# Reviewing a minibinder against Collinsella HPr

The target is the phosphocarrier protein HPr from an unclassified Collinsella.

Target sequence: MQTFVYEITDPAGLHARPATSIAAEASRWPCEIIVALDRTRDRVSACDLMGLMGLDARQGDRLQVSADGSRASEALASLLPVFDF

Starting minibinder: SPYEVIDESGKKARAIAKFTLDEDVDEDDEDNGVFALIRVKGKLIGIFIPYKLIRPSYLNKPFESTDNEGRKWRVTIKEINPDNTIIIYAEEI

The predicted pose of the binder on its target:
């Protein structure tokens, strides 16, 4: 299992554009990828666009991104640039 | 900020990584670990830290790792905190 923690810098938070990019990239991988909001402890699949939007993550919030299973290392490495918002 | 650059050359950085250890995670499996995030010239980079090295016995002992783009870094873990955060220094090599 691999993880990173990202702090959101975008003033609009986890809005539709980054949420769509995350869901699309995460869906390319066979492993389970979870996004957790540190403030609320809510957890959603990174493949779930509606779940990502429903986190209501805002500028300054921390997202914990974890991957477990087949190719988890490659999946997280590919997701890093998508999380730059 | 967990993405601070210690040296404006873009080769040295201070990073904070947060990790969670699931009770099912094999800490000695070198594929298990956390990406410590830094900004290099505005770009977000993640340096991989194996869980097996996140131990008090490895504090202040440099090791080599790679980032998500294949760059090599010399990494030193400076702190391991009770809230499951670590502070690292990293230098690109």
């Amino acid at each position: 299992m691999q993880t990173f923690v990202y702090e959101i810098t975008d003033p609009a938070g986890l809005h539709a554009r980054p949420a769509t990019s995350i869901a699309a990239e995460a869906s390319r991988w066979p492993c389970e990828i979870i996004v957790a909001l540190d403030r609320t402890r809510d957890r959603v699949s990174a493949c779930d666009l509606m779940g990502l939007m429903g986190l209501d993550a805002r500028q300054g919030d921390r997202l914990q991104v974890s991957a477990d299973g087949s190719r988890a290392s490659e999946a997280l490495a590919s997701l890093l640039p998508v999380f730059d918002f | 900020s967990p993405y601070e650059v210690i040296d404006e050359s873009g080769k040295k950085a201070r990073a904070i990584a947060k990790f969670t250890l699931d009770e099912d995670v094999d800490e000695d499996d070198e594929d298990n670990g956390v990406f410590a995030l830094i900004r290099v010239k505005g770009k977000l980079i993640g340096i991989f830290i194996p869980y097996k090295l996140i131990r008090p016995s490895y504090l202040n002992k440099p090791f080599e790792s790679t980032d998500n783009e294949g760059r090599k870094w010399r990494v030193t873990i400076k702190e391991i905190n009770p809230d499951n955060t670590i502070i690292i220094y990293a230098e690109e090599i």

All structures, and every gain or loss in binding, are computed predictions that no measurement has confirmed.

## The target's first strand and C-terminal end

Trial 1 applies Y3W + L44F to the starting design. Binder Tyr3 rests on target Tyr6 and hydrogen-bonds to the backbone of target Glu7, while binder Leu44 touches target Tyr6 and Asp84. The result is a large predicted loss, and the complex cannot be modelled reliably. Two bigger side chains may crowd target Tyr6, though their effects cannot be separated.

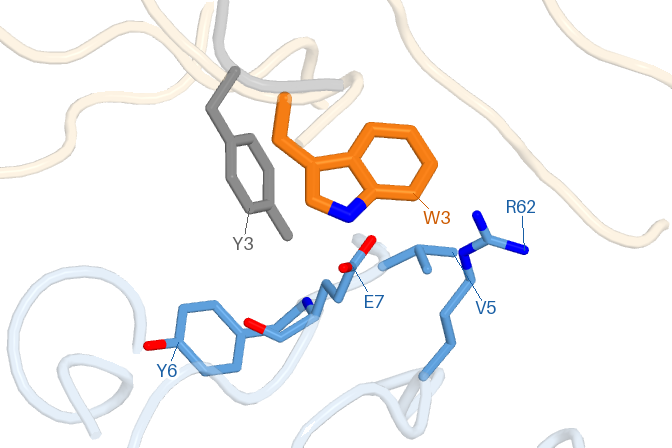
Y3W near target Tyr6 and Glu7, with the old side chain gray, the new one orange and target residues blue. Throughout, dashed lines are the polar contacts of just the one model drawn; the text counts only contacts that most of the models share.

Trial 2 is N32D + R39E. Binder Asn32 hydrogen-bonds to the backbone of target Met1, and binder Arg39 forms a salt bridge with target Asp84. The pair is expected to hurt. Asp32 keeps the hydrogen bond, but Glu39 has no stable partner, and binder Leu44 leaves target Asp84. Repulsion between Glu39 and that acid is plausible, although Asp32 may contribute.

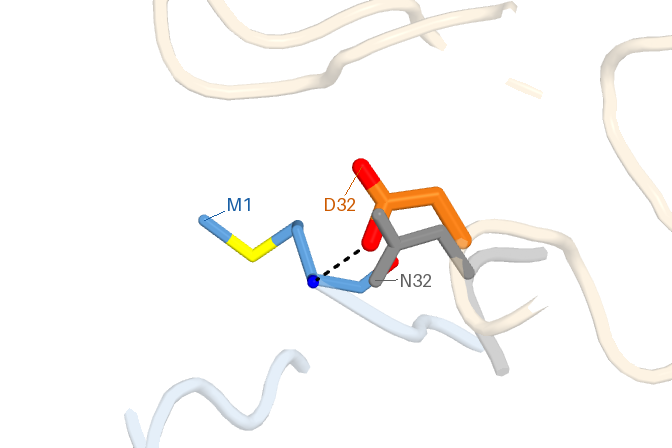
N32D beside target Met1.

Trial 3, L37W + R39L, replaces the same arginine along with binder Leu37, which lies against target Phe4, Tyr6 and Leu80. The predicted loss is large, and no trustworthy binding arrangement emerges. Tryptophan may be too bulky for this hydrophobic patch, but the acid-pairing arginine is removed at the same time.

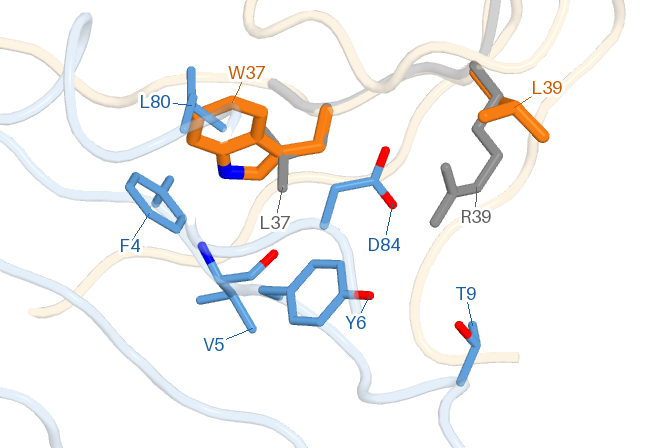
L37W + R39L overlaid on the parent's pose, near target Phe4, Tyr6, Leu80 and Asp84.

Trial 4 makes N32I alone, changing the binder residue that hydrogen-bonds to target Met1. This is expected to hurt. Ile32 only grazes Met1, probably because a hydrocarbon side chain cannot replace a polar bond to the backbone.

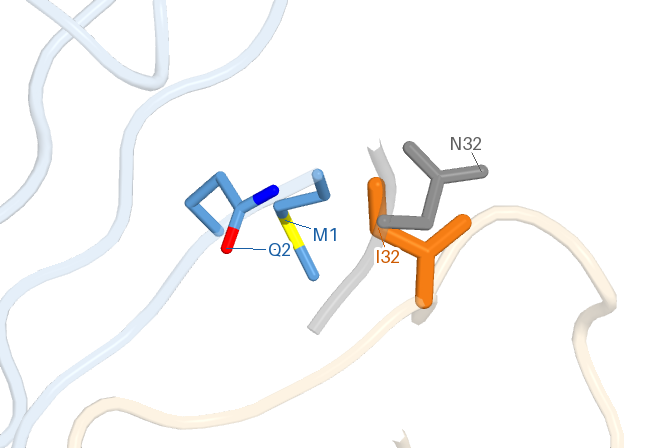
N32I beside target Met1 and Gln2.

## The target's sheet and neighboring helix

Trial 5 combines K18R + F48L. Binder Lys18 forms a salt bridge with target Asp38, and binder Phe48 leans on target Gln2. Together they give a predicted gain, and the variant becomes the parent sequence. Arg18 gives up the salt bridge to lie on target Val5 and Arg62, while Leu48 brushes target Gln2 and Ser73. Arginine's flat end can stack on another arginine despite their like charges, which may help, but this trial cannot apportion credit.

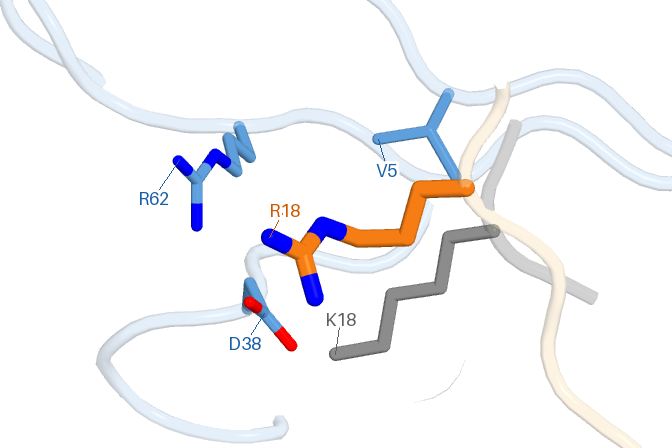
K18R with target Val5, Asp38 and Arg62.

Trial 6 is F35W. Binder Phe35 pairs its backbone with target Thr3 and sets its ring against Leu76, Ala77 and Leu80 of the target's helix. The mutation is expected to help and is carried forward. Trp35 retains those contacts, reaches target Phe4 and hydrogen-bonds to target Gln2. An indole offers both a broad nonpolar face and a donor, which seems to suit this spot between strand and helix.

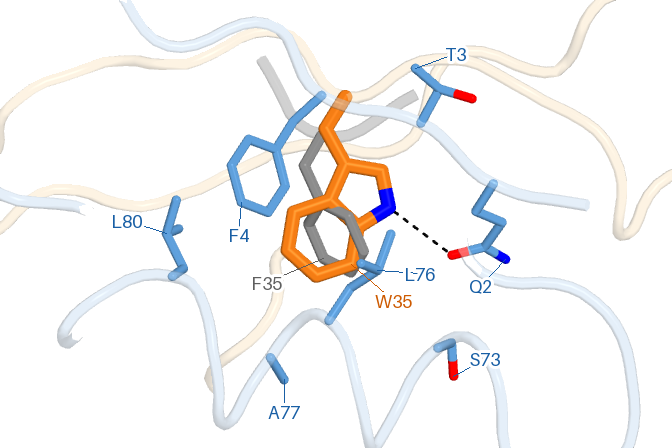
F35W among target Gln2, Thr3, Phe4, Leu76, Ala77 and Leu80.

In trial 7, L37F puts a ring in place of the binder leucine touching target Phe4 and Leu80. A large predicted loss follows. Phe37 meets the same residues, but binder Leu44 loses target Tyr6 and Leu80, suggesting that the extra bulk disturbs the surrounding fit.

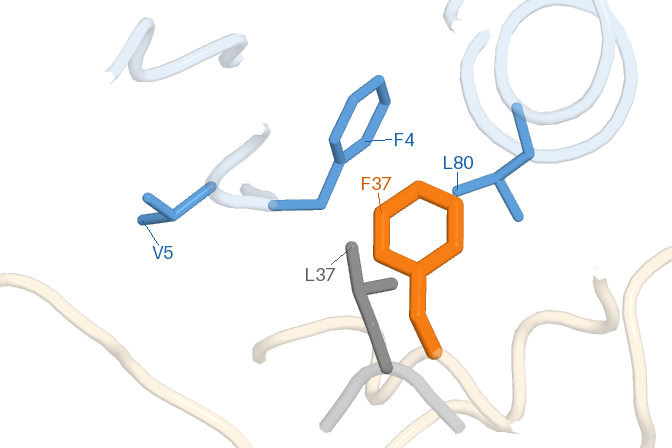
L37F against target Phe4 and Leu80.

## The binder's N-terminal loop and strands

Trial 8, P2L, alters a binder loop residue in light contact with target Glu7. Predicted binding is about unchanged, so the parent sequence stays. Leu2 merely skims target Val5 and Glu7, apparently burying too little to matter.

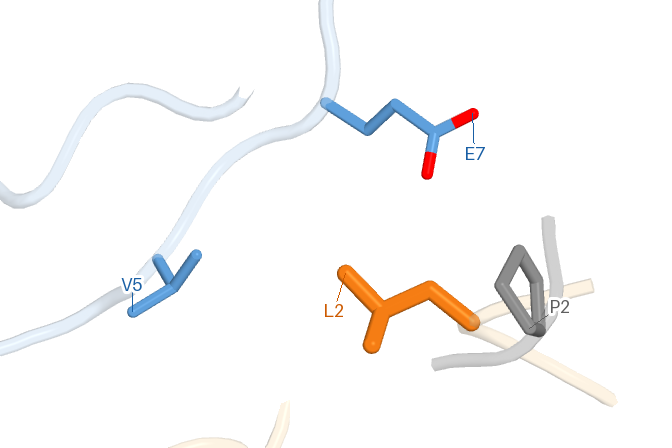
P2L near target Val5 and Glu7.

Trial 9 introduces I45P in the binder's third strand, where Ile45 just reaches target Leu80. It is expected to hurt badly. Pro45 has no lasting target contact, and the binder's Trp35, Arg39 and Leu44 lose their links to target Phe4, Asp84 and Leu80, respectively. Proline lacks a backbone NH, so it probably distorts the sheet that positions these residues.

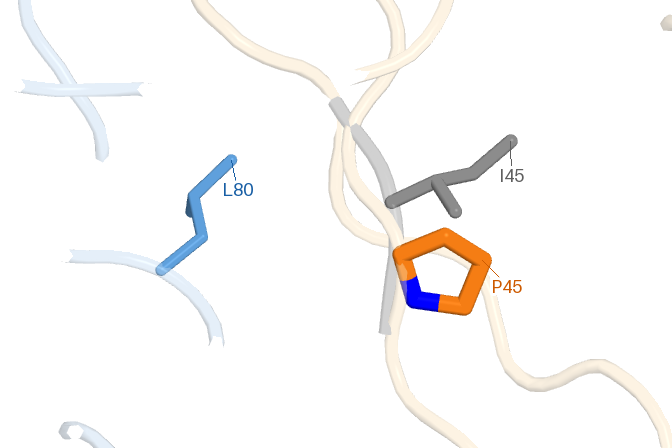
I45P near target Leu80.

Trial 10 is V34F, at a binder strand position that only grazes target Thr3. This brings a predicted gain and sets the new parent sequence. Phe34 touches Thr3 just as lightly, but binder Tyr51 now hydrogen-bonds to that threonine, binder Trp35 trades target Phe4 for Ser73, and binder Asn68 meets target Leu80. The benefit may be indirect, through a shift in how the binder sits.

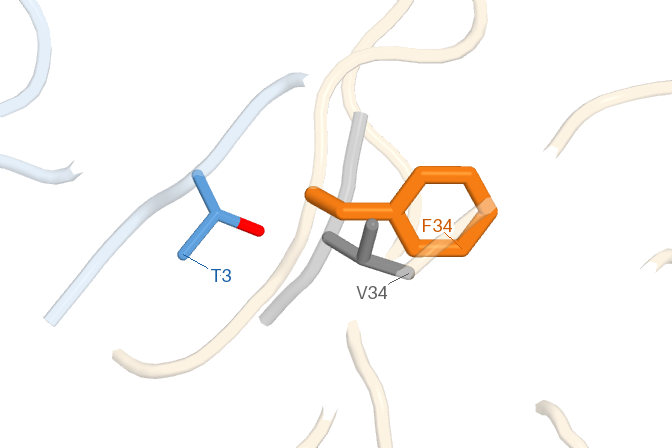
V34F beside target Thr3.

Trial 11, R39Y, replaces the binder's salt-bridge partner for target Asp84. The predicted effect is neutral, and the mutation is not kept. Tyr39 finds no consistent contact, so the bridge appears dispensable. Its removal alone is therefore unlikely to explain trials 2 and 3.

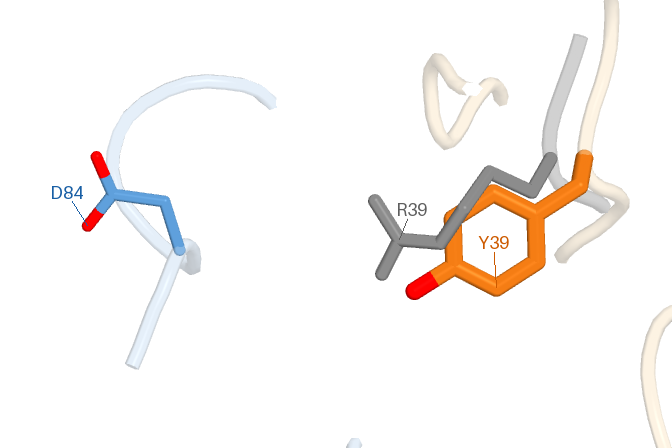
R39Y near target Asp84.

Trial 12 tests P2S, with binder Pro2 now resting on target Glu7 and Thr9. Again, essentially no change is predicted, and proline stays. Ser2 makes no persistent contact, suggesting that this end of the loop contributes little.

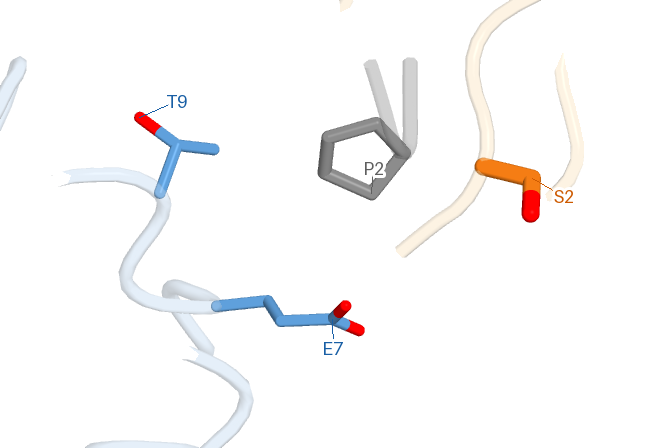
P2S near target Glu7 and Thr9.

## Along the paired strands and their flanks

Trial 13 is F34Y + L37Y. Binder Phe34 brushes target Thr3, while binder Leu37 sits on target Phe4, Tyr6 and Leu80. The combination is expected to hurt severely. Tyr34 settles against Thr3 and Tyr37 keeps the leucine's partners, but binder Trp35 loses target Ser73 and the salt bridge to target Asp84 breaks. Given trial 7, the ring at position 37 is the likelier cause.

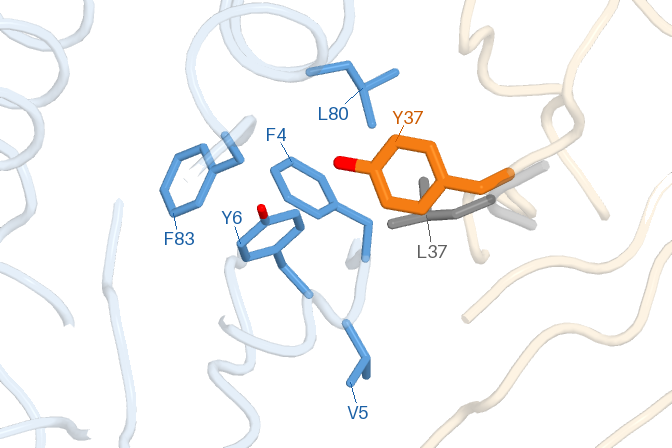
L37Y among target Phe4, Tyr6, Leu80 and Phe83.

Trial 14, R18Y, changes the binder arginine lying on target Val5 and Arg62. The outcome is a predicted loss. Tyr18 covers both residues and removes the like-charge pairing, so local contacts do not explain it. Farther away, binder Tyr51 loses its hydrogen bond to target Thr3, and binder Trp35 and Asn68 lose some helix contact, hinting at a shifted fit.

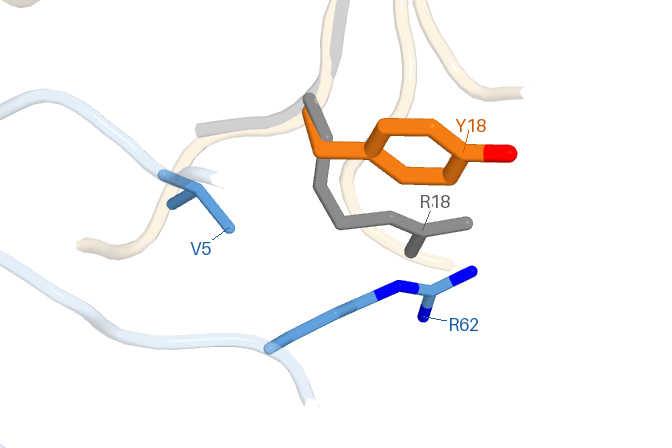
R18Y against target Val5 and Arg62.

Trial 15 makes G33V in the binder's second strand, where Gly33 shares backbone hydrogen bonds with target Met1 and Thr3. It is expected to hurt. Val33 preserves the pairing and touches target Gln2, but binder Tyr51 releases target Thr3, and binder Asn68 leaves target Ala77 and Leu80. Making room for a side chain may tilt the binder.

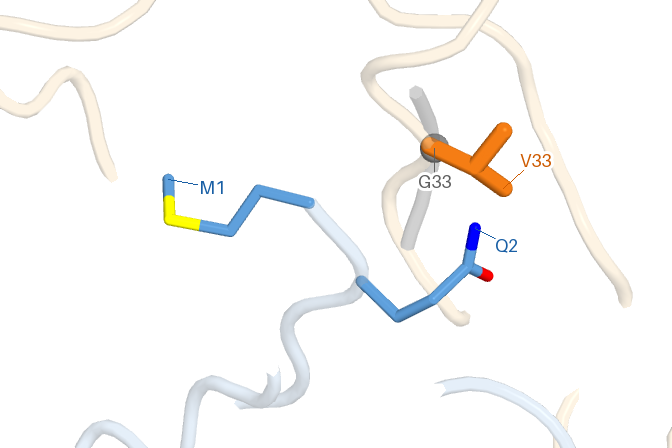
G33V beside target Met1 and Gln2.

Trial 16, L48V, shortens the binder side chain resting on target Gln2. A loss is predicted. Val48 hardly reaches Gln2, and binder Tyr51 and Asn68 again part from target Thr3 and Leu80. Valine is probably too short to fill this space.

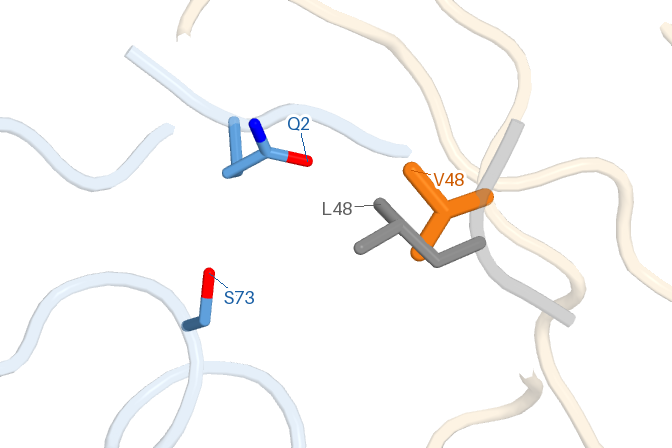
L48V near target Gln2 and Ser73.

Trial 17 pairs L37I + N68Y. Binder Leu37 contacts target Phe4, Tyr6 and Leu80, and binder loop residue Asn68 lies on target Ala77 and Leu80. The predicted loss is large. Ile37 misses Tyr6, while Tyr68 moves to target Ser73 and hydrogen-bonds to target Gln2. Either isoleucine's different branching or the relocated loop contact could be responsible.

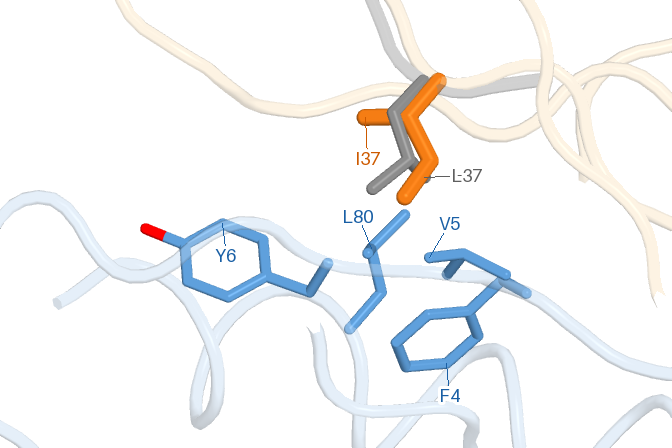
L37I among target Phe4, Tyr6 and Leu80.

Trial 18, R18K, restores the starting residue where binder Arg18 lies on target Val5 and Arg62. The reversal is expected to hurt. Lys18 stays near the positive Arg62, loses Val5 and does not regain the salt bridge to target Asp38. Since tyrosine also falls short, arginine's combination of reach and a flat tip may matter, and it probably contributed in trial 5.

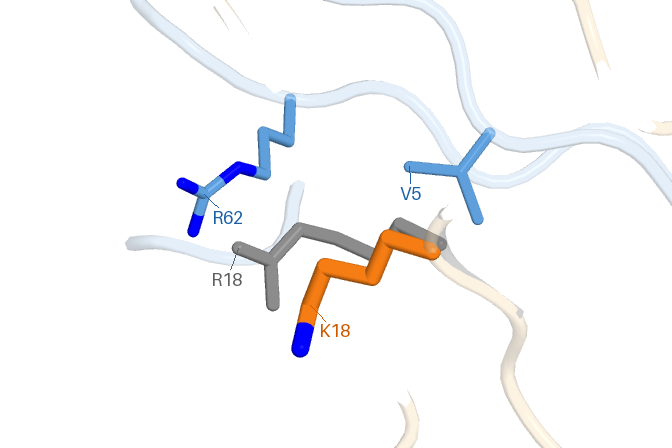
R18K beside target Val5 and Arg62.

## The resulting complex

The best design comes from trial 10 and carries K18R + V34F + F35W + F48L. Its interface is modelled with confidence, and it shows a large predicted gain over the start.

Final minibinder: SPYEVIDESGKKARAIARFTLDEDVDEDDEDNGFWALIRVKGKLIGILIPYKLIRPSYLNKPFESTDNEGRKWRVTIKEINPDNTIIIYAEEI

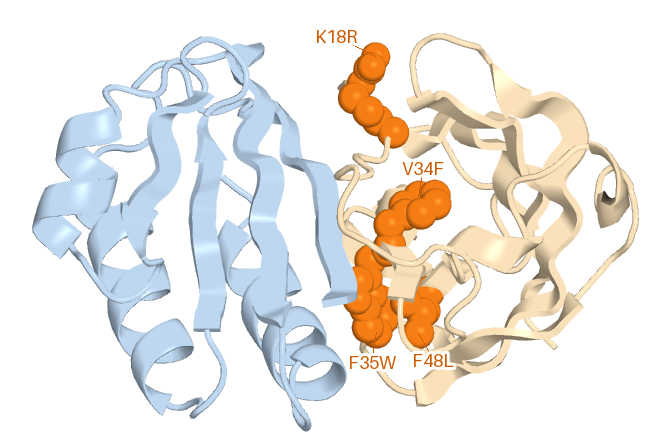
The final complex, with the target pale blue, the binder pale orange and side chains that differ from the start as orange spheres.

## What the target wants from a binder

The predictions favor a binder strand paired with target Met1 and Thr3 through the backbones of positions 33 and 35. They prefer glycine at 33, a hydrogen-bonding side chain such as asparagine at 32, and phenylalanine over valine at 34. Tryptophan at 35 bonds to target Gln2 while covering Ser73, Leu76 and Ala77 on the target's helix.

The hydrophobic patch of target Phe4, Tyr6 and Leu80 favors leucine at binder position 37, with Leu44 alongside. Every variant that replaces Leu37 shows a large predicted loss, though only phenylalanine is tried alone. On the flanks, the models prefer binder Arg18 over target Val5 and Arg62, and binder Leu48 against target Gln2. Binder Tyr51 on target Thr3 and binder Asn68 on the target's helix are contacts worth watching, as several predicted losses disrupt them.

Binder position 2 appears tolerant, and 39 accepts tyrosine without its salt bridge. The predictions argue against rings at 37, proline at 45, valine at 33 or 48 and, less certainly, an acid facing target Asp84 or added bulk around target Tyr6.